# Fitting an Antibody to the Helices of an Acyl Carrier Protein

The binder, an antibody Fv, covers a face of the target built from two helices and the loops beside them. One helix offers Lys10, Leu11, Ile13, Asp14 and Thr15, and runs into a loop at Gly17 to Ser19. The other presents a greasy strip, Leu38, Val41 and Ile45, edged by the acids Asp39, Glu42, Glu46 and Glu48, with Lys49 at its end. The target is a bacterial acyl carrier protein, a small protein that ferries growing fatty acid chains.

Target sequence: MENFKKTFDKLLIDTLGISQEDIKFDVHFTNDLGADSLDLVELTIEFEKVFKITIPDKDVEQLQTIGDVESYLKKQVELCLKY

Starting binder, VH then VL: VH: EVQLLESGGGLVQPGGSLRLSCAASGFTLSKFAMSWVRQAPGKGLEWVSAIEGDEGSTYYADSVKGRFTISRDNSKNTLYLQMNSLRAEDTAVYYCAKARSLLAYWGQGTLVTVSS VL: DIQMTQSPSSLSASVGDRVTITCRASQSINKYLNWYQQKPGKAPKLLIYAADKLLSGVPSRFSGSGSGTDFTLTISSLQPEDFATYYCQQFDEYLVFTFGQGTKVEIK

Co-folded model of the target and the binder:
Amino acid sequence: MENFKKTFDKLLIDTLGISQEDIKFDVHFTNDLGADSLDLVELTIEFEKVFKITIPDKDVEQLQTIGDVESYLKKQVELCLKY
Amino acid sequence: EVQLLESGGGLVQPGGSLRLSCAASGFTLSKFAMSWVRQAPGKGLEWVSAIEGDEGSTYYADSVKGRFTISRDNSKNTLYLQMNSLRAEDTAVYYCAKARSLLAYWGQGTLVTVSS
Amino acid sequence: DIQMTQSPSSLSASVGDRVTITCRASQSINKYLNWYQQKPGKAPKLLIYAADKLLSGVPSRFSGSGSGTDFTLTISSLQPEDFATYYCQQFDEYLVFTFGQGTKVEIK
Repeated sequence: MENFKKTFDKLLIDTLGISQEDIKFDVHFTNDLGADSLDLVELTIEFEKVFKITIPDKDVEQLQTIGDVESYLKKQVELCLKY
Repeated sequence: EVQLLESGGGLVQPGGSLRLSCAASGFTLSKFAMSWVRQAPGKGLEWVSAIEGDEGSTYYADSVKGRFTISRDNSKNTLYLQMNSLRAEDTAVYYCAKARSLLAYWGQGTLVTVSS
Repeated sequence: DIQMTQSPSSLSASVGDRVTITCRASQSINKYLNWYQQKPGKAPKLLIYAADKLLSGVPSRFSGSGSGTDFTLTISSLQPEDFATYYCQQFDEYLVFTFGQGTKVEIK
């Protein structure tokens, strides 16, 4: 996707109610941003919908920081575009 | 804890105007998408309007487009619905909801009755 | 405009019965469908999101299935507190939501 980072950042901002300056790789959703379980559910739905992927529940549990999700999504999107 | 409290409902004549308020607590309202959903007596749920967080882009159901205006006041953490040119079919309980994909947080509703 | 059609409009069932409610979309909405429960005089409560995912705190007797245009809400063993009206709602369109007309579940 040509605008992956812009799309990714916009989804974080719109879903979590944060600002662009809060978006850093090592920021924790719960510990640093105060996201609750419903916030994380909604974020997962929006990423699946916008990036046209499926994120298994077991993988969601491993995605604790913004960097974790960004790396995960880049990998999933690249796999879908391979052929 | 997220809480939403609607107010401003009442009896109004056809062609009249009314402004609904939704006071929010437990979150910064201006950072999130918000929706109005209504329910006519004995009828189902109907989405009415939404406002995006940040820039505040607005969206309306065809049934209210041009007559209703969604807005907010960040200093009061309050969502508004300005309803003009009211019709009998606008009679409903109006709910505000914190929304993007899920409508998990709803207020208690406020009743608007449009009648002669 | 995406239209949502629920069936049946109402039903009567006994405690312990298996209850099934269907929802059909006028076009494919993938899995982007939610189910709500509403009791008289109360705001709707979200039960199931994204077709088949149960919200935390919702009893396991509730389940959802389907994708594309056809969706089902199932209550495996109806309880007295399940007397309510149930709504499906699509969220495939950005910030534009459409609800089904509702299914009223009455306890015999």

Residues are numbered sequentially along each chain, not by an antibody scheme. All structures and outcomes here are computed, not measured: each verdict comes from a modelled complex and how favorable its interface looks. Each round starts from the working design, the best so far.

## Round 1. VL Y32S + F91V

Predicted affinity for the target after VL Y32S + F91V: greatly reduced. The working design stays as it is. In VL, Tyr32 (CDR-L1) lies against target Lys49, while Phe91 (CDR-L3) packs on Ile45 and hydrogen-bonds to Lys49 through its backbone. With Ser and Val, the model no longer places these residues reliably. Losing the large ring at 91 may leave Ile45 poorly covered, though the pair can't be separated.

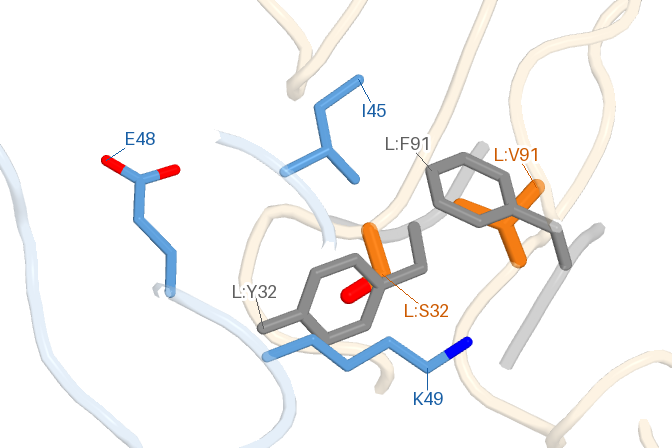
VL Y32S and F91V near target Ile45, Glu48 and Lys49, with the old side chains in gray, the new ones in orange and the target's residues in blue. In every panel, a dashed line is a polar contact in that particular model; the description keeps to bonds found in a majority of the models.

## Round 2. VH L102I + A104N

The VH L102I + A104N variant of the binder is predicted to lose affinity, so it is set aside. Both residues sit in CDR-H3. Leu102 packs on target Glu42 and Ile45; Ile102 keeps Glu42 and its backbone hydrogen bond there but loses Ile45. Asn104 still touches Leu38, as Ala104 did. The lost greasy contact with Ile45 is a possible cause, but either substitution could be responsible.

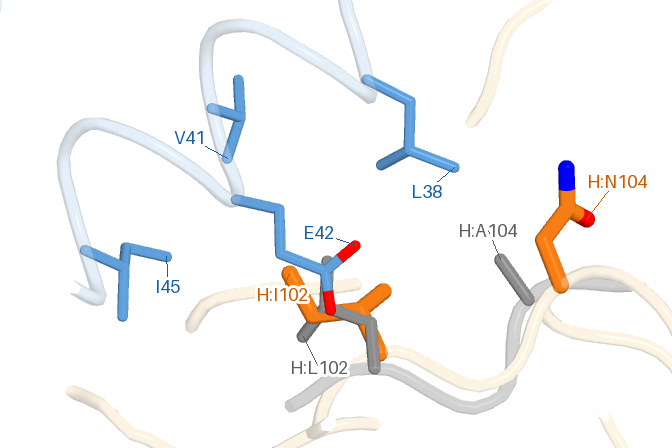
VH L102I and A104N beside target Leu38, Val41, Glu42 and Ile45.

## Round 3. VL Y32R + F91L

Binding to the target is what is examined for the VL Y32R + F91L variant, and the computed result is a large loss relative to the working design, which is retained. The same two VL positions change again, and again the model can't settle their contacts with Ile45 and Lys49. Leu91 is greasy but not aromatic, so the missing ring may matter.

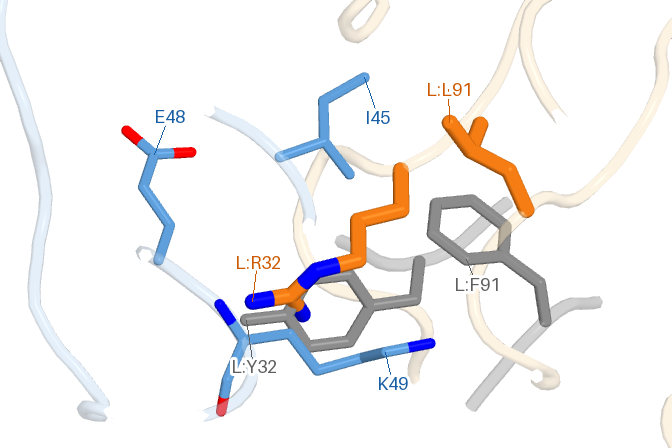
VL Y32R and F91L near target Ile45, Glu48 and Lys49.

## Round 4. VH Y105W + VL E93Y

Per the model, VH Y105W + VL E93Y appears to compromise binding, and neither substitution is kept. Tyr105, at the end of CDR-H3, hydrogen-bonds to target Asp36 and packs on Leu38. Trp105 makes only marginal contact with either, perhaps because its larger ring system fits less well. VL residue 93 (CDR-L3) has no lasting contact with the target before or after.

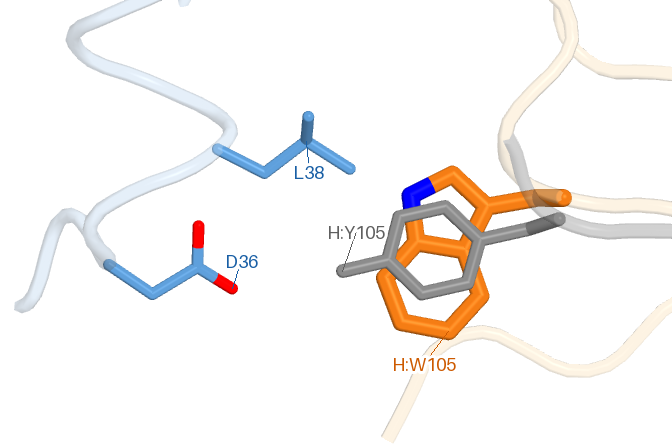
VH Y105W beside target Asp36 and Leu38.

## Round 5. VH F32P + R100G

The VH F32P + R100G variant is predicted to show stronger binding than the working design, and it takes over that role. Phe32 (CDR-H1) packs on target Leu16 and Gly17; Pro32 keeps only Gly17. Arg100 (CDR-H3) gives up a salt bridge with Glu46 and contacts with Asp14 and Thr15, leaving Gly100 a backbone hydrogen bond to Glu42. In exchange, the backbones of VH Ala33 and Gly53 now hydrogen-bond to Asp14. Removing two bulky side chains may let the heavy chain settle closer there.

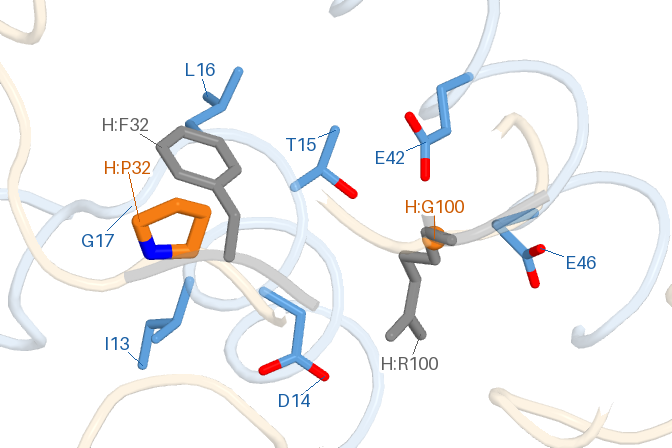
VH F32P and R100G around target Ile13, Asp14, Thr15, Leu16, Gly17, Glu42 and Glu46.

## Round 6. VH L102I + VL Y94H

Once VH L102I + VL Y94H is introduced, the predicted interaction between this binder and the target weakens, and the working design stands. Ile102 actually gains packing on target Leu38 and Val41. VL Tyr94 (CDR-L3), however, packs on Leu11, Asp14 and Glu46 and hydrogen-bonds to Asp14, whereas His94 holds nothing steadily. The smaller ring may not span that gap, although the two effects remain entangled.

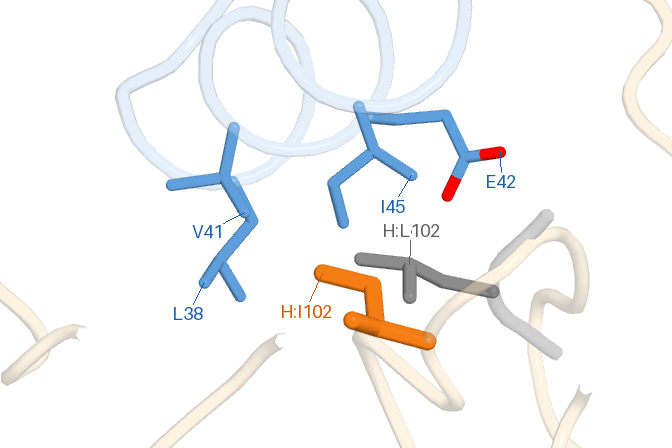
VH L102I beside target Leu38, Val41, Glu42 and Ile45.

## Round 7. VH A33I + VL Y94S

Predicted affinity for the target after VH A33I + VL Y94S: reduced. The working design is unchanged. Ile33 still packs on target Asp14 but loses the backbone hydrogen bond that Ala33 makes there. Ser94 drops Tyr94's contacts with Leu11, Asp14 and Glu46, just grazing Lys49. Ser is probably too small to replace Tyr, though Ile33 may share the blame.

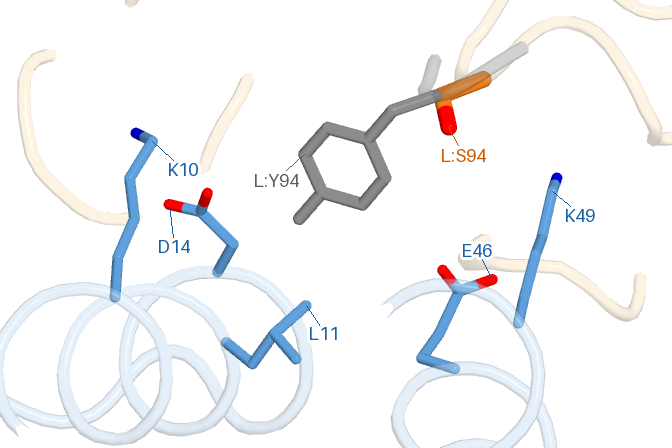
VL Y94S near target Lys10, Leu11, Asp14, Glu46 and Lys49.

## Round 8. VH A33G + A104M

The VH A33G + A104M variant of the binder is predicted to lose a great deal of affinity and is not adopted. Gly33 retains only a faint contact with target Asp14, without the backbone hydrogen bond, and Gly53 loses its own. Met104 packs on Leu38 more firmly than Ala104 does, so added grease there evidently does not compensate in the model.

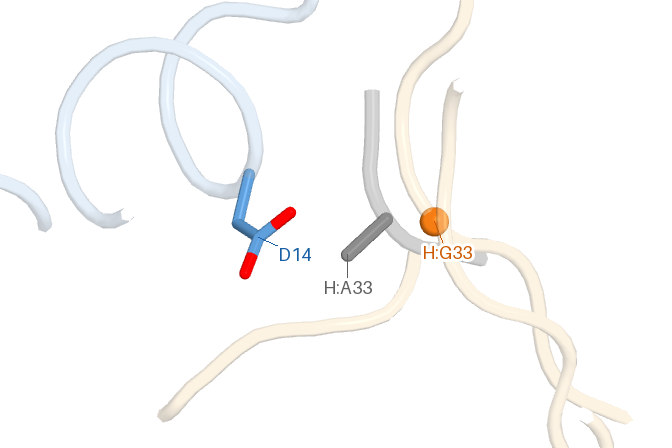
VH A33G beside target Asp14.

## Round 9. VH S101V + A104R

Binding to the target is what is examined for the VH S101V + A104R variant, and the computed result is a gain over the working design, so both substitutions are carried forward. In CDR-H3, Val101 keeps the backbone hydrogen bond to target Glu42 and packs on Glu42, Ile45 and Glu46, giving up Ser101's hydrogen bond to Glu46. Arg104 forms salt bridges with Asp36, Asp39 and Glu42 while packing on Leu38. Positive charge amid three acids is a likely contributor, but the pair is judged together.

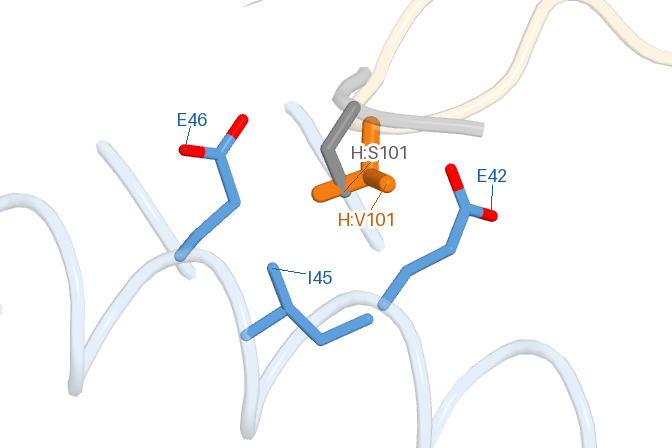
VH S101V beside target Glu42, Ile45 and Glu46.

## Round 10. VH V101T + VL D92W

Per the model, VH V101T + VL D92W appears to compromise binding, and the working design remains. Thr101 gains side-chain hydrogen bonds to Glu46 and to the backbone of Glu42 on the target, yet loses its packing on Glu46. Trp92 (CDR-L3) keeps Asp92's backbone hydrogen bond to Lys49 and adds no other contact. A more polar residue beside Ile45 may cost more than its hydrogen bonds return.

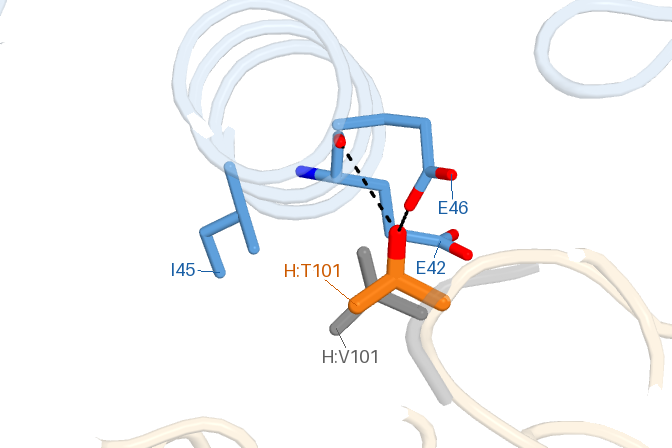
VH V101T beside target Glu42, Ile45 and Glu46.

## Round 11. VH K31G + L102M

The VH K31G + L102M variant is expected to show stronger binding than the working design, and it becomes the new one. Lys31 (CDR-H1) packs on target Gly17 and pairs with its backbone; Gly31 barely reaches it. Met102 reproduces Leu102's contacts with Leu38 and Glu42. Nearby, the Ser30 side chain now hydrogen-bonds to the backbone of Ile18 and packs on Ser19, and Asp54 packs on Ile13. Clearing away the long Lys side chain may make room for these.

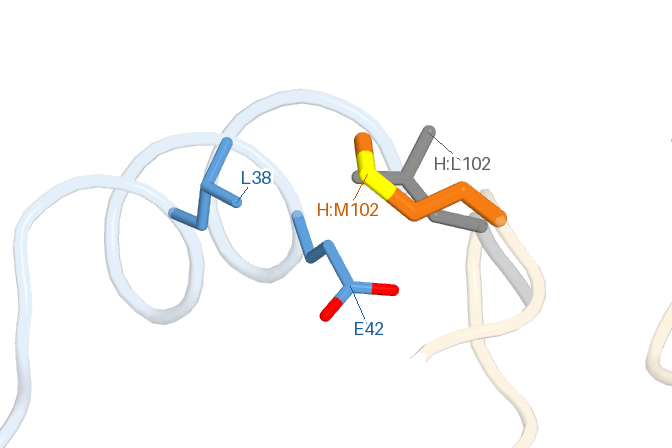
VH L102M beside target Leu38 and Glu42.

## Round 12. VH D54Q + A99H

Once VH D54Q + A99H is introduced, the predicted interaction between this binder and the target weakens, so neither change is retained. Gln54 (CDR-H2) packs on target Ile13 just as Asp54 does, and residue 99 (CDR-H3) stays at the fringe of Asp14. The losses appear elsewhere: Ser30 lets go of Ile18 and Ser19, and Glu52 no longer packs on Lys10. The contacts don't show why these swaps would cause that.

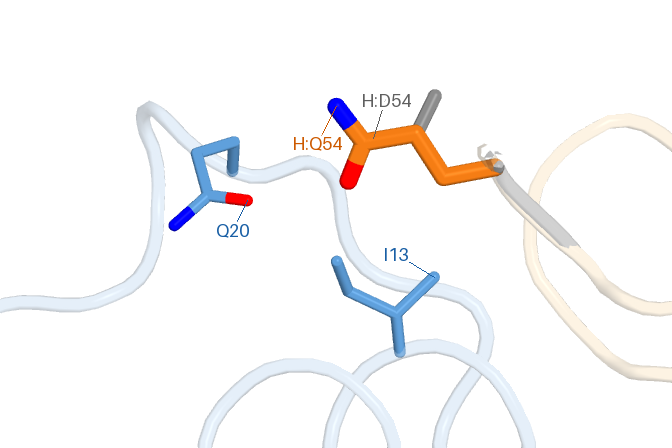
VH D54Q near target Ile13 and Gln20.

## Round 13. VH V101W + VL L55V

Predicted affinity for the target after VH V101W + VL L55V: greatly reduced. The working design holds its place. Trp101 touches more of the target than Val101, adding Lys49 and a hydrogen bond to Glu46, but Val55 (CDR-L2) loses Leu55's packing on Leu38, and Ser30 again loses Ile18 and Ser19. Trp may simply be too large for this spot, forcing adjustments elsewhere.

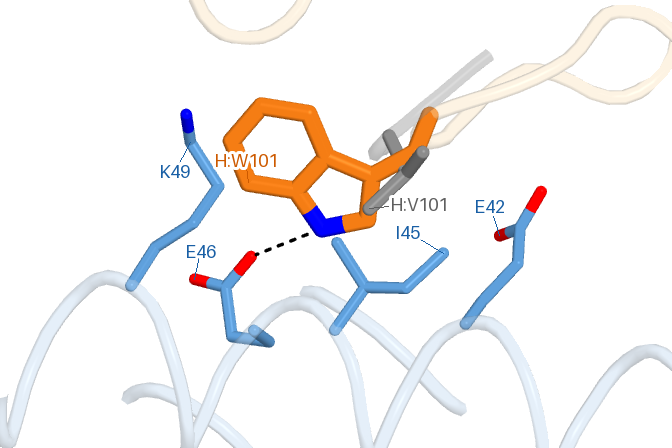
VH V101W beside target Glu42, Ile45, Glu46 and Lys49.

## Round 14. VH E52Q + VL F91Y

The VH E52Q + VL F91Y variant of the binder is predicted to lose affinity, and the working design is kept. Glu52 (CDR-H2) forms a salt bridge with target Lys10 despite sitting near the like-charged Asp14. Gln52 trades that bridge for a hydrogen bond to Asp14. Tyr91 keeps the backbone hydrogen bond to Lys49 but loses Phe91's packing on Ile45. Either the lost charge pairing or the added polarity near Ile45 could be responsible.

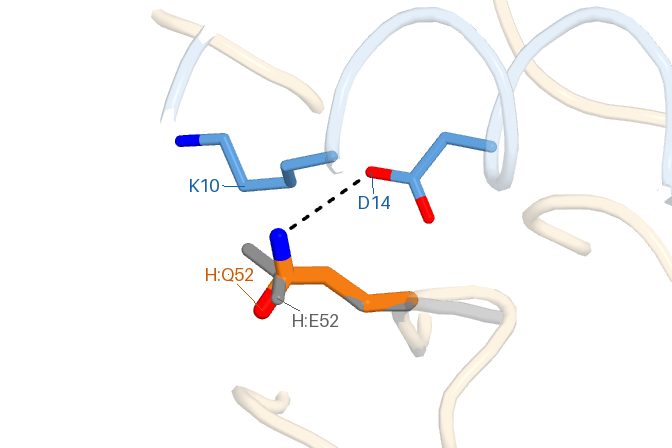
VH E52Q beside target Lys10 and Asp14.

## Round 15. VH G31Q + V101N

Binding to the target is what is examined for the VH G31Q + V101N variant, and the computed result is a loss relative to the working design, which goes forward unaltered. Gln31 gains a backbone pairing with target Gly17 and packs on Ser19, while Ser30 loses Ile18 and Ser19. Asn101 adds hydrogen bonds at Glu42 and Glu46 but no longer packs on Glu46. As with Thr101, polarity beside Ile45 may be the drawback.

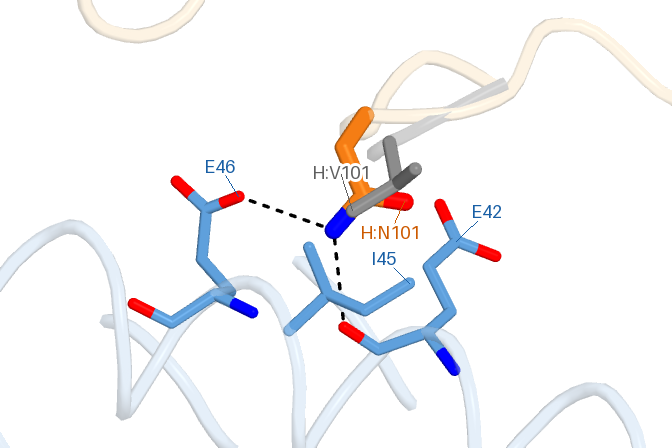
VH V101N beside target Glu42, Ile45 and Glu46.

## Round 16. VH V101A + VL Y32R

Per the model, VH V101A + VL Y32R appears to be neutral, and the working design is left as it was. Ala101 still packs on target Ile45 and Glu46, and its backbone hydrogen-bonds to Glu42 and Glu46. Arg32 packs on Lys49 as Tyr32 does. A small, nonpolar residue at 101 plausibly preserves what matters, though offsetting effects can't be excluded.

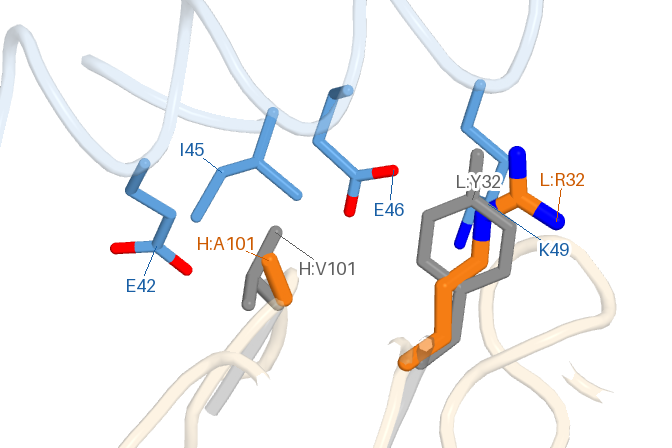
VH V101A and VL Y32R near target Glu42, Ile45, Glu46 and Lys49.

## Round 17. VH R104A + VL L55I

The VH R104A + VL L55I variant is predicted to show weaker binding than the working design, so Arg104 and Leu55 stay. Ala104 loses all three salt bridges, to target Asp36, Asp39 and Glu42, and barely meets Leu38. Ile55 also has a weaker hold on Leu38 than Leu55. The lost positive charge is a likely cause, with Ile55 a possible accomplice.

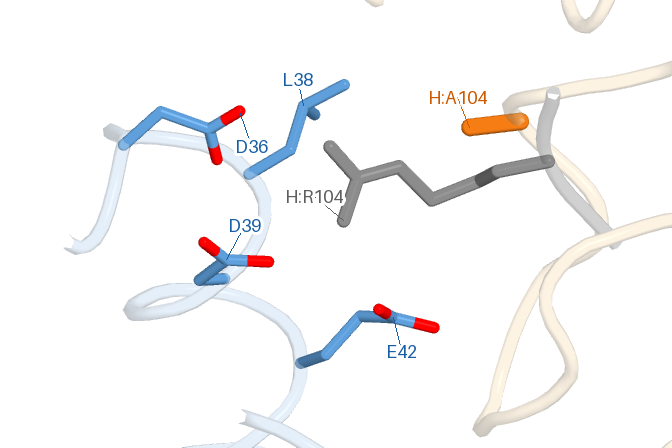
VH R104A near target Asp36, Leu38, Asp39 and Glu42.

## Round 18. VH L29I + VL Y49Q

Once VH L29I + VL Y49Q is introduced, the predicted interaction between this binder and the target weakens greatly, and the substitutions are dropped. Tyr49, a VL framework residue, packs on target Val41 and Ile45; Gln49 keeps only Ile45. Ile29 (CDR-H1) loses a slight contact with Gly17. Replacing an aromatic ring with a polar chain against this greasy strip is a plausible part of the loss.

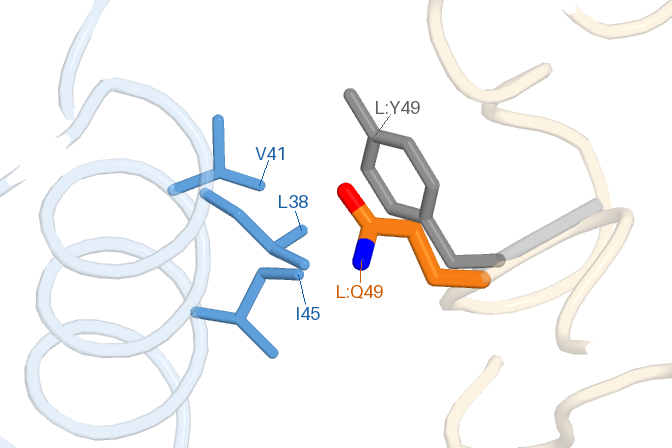
VL Y49Q beside target Leu38, Val41 and Ile45.

## The final design

The overall best is the design from round 11, predicted to bind far better than the start. It carries VH K31G, F32P, R100G, S101V, L102M and A104R, with VL unchanged.

Final binder, VH then VL: VH: EVQLLESGGGLVQPGGSLRLSCAASGFTLSGPAMSWVRQAPGKGLEWVSAIEGDEGSTYYADSVKGRFTISRDNSKNTLYLQMNSLRAEDTAVYYCAKAGVMLRYWGQGTLVTVSS VL: DIQMTQSPSSLSASVGDRVTITCRASQSINKYLNWYQQKPGKAPKLLIYAADKLLSGVPSRFSGSGSGTDFTLTISSLQPEDFATYYCQQFDEYLVFTFGQGTKVEIK

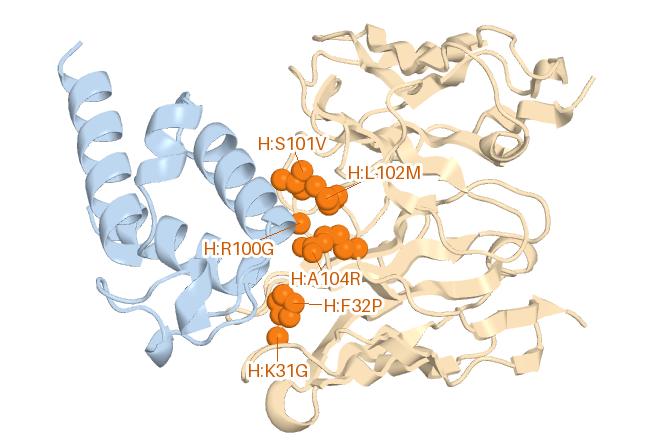
The whole final complex, with the target in pale blue, the binder in pale orange and the side chains that differ from the start as orange spheres.

## What this target wants from a binder

The predictions favor greasy and aromatic side chains over the Leu38, Val41 and Ile45 strip. VL Phe91 and Tyr49 fill this role, and every replacement tried there falls in a losing pair. VL Leu55 may be preferable to Val or Ile, which also appear only in losing pairs. VL 32 looks more forgiving, since Arg is tolerated there in a level pair. At VH 101, small and nonpolar is the safer choice: Val and Ala come out level, while Thr, Asn and Trp all appear in variants that lose ground. At VH 102, Met belongs to a winning pair and Ile to two losing ones.

Around Asp36, Asp39 and Glu42, positive charge is favored: Arg104 arrives with a gain, and its removal accompanies a loss. Near Asp14, the predictions lean toward Ala at VH 33, neither smaller nor larger, with Tyr at VL 94 reaching across to Leu11 and Glu46. Glu52 is probably worth keeping for Lys10. Beside the Gly17 to Ser19 loop, a slim Gly31 that leaves Ser30 free to engage looks better than Lys or Gln.

What to avoid is polarity against Ile45, excess bulk in the middle of CDR-H3, and judging a substitution by its contacts alone, since Arg100 gives up many of them in a pair that improves. Substitutions were tested in pairs, so these preferences are leads rather than isolated effects.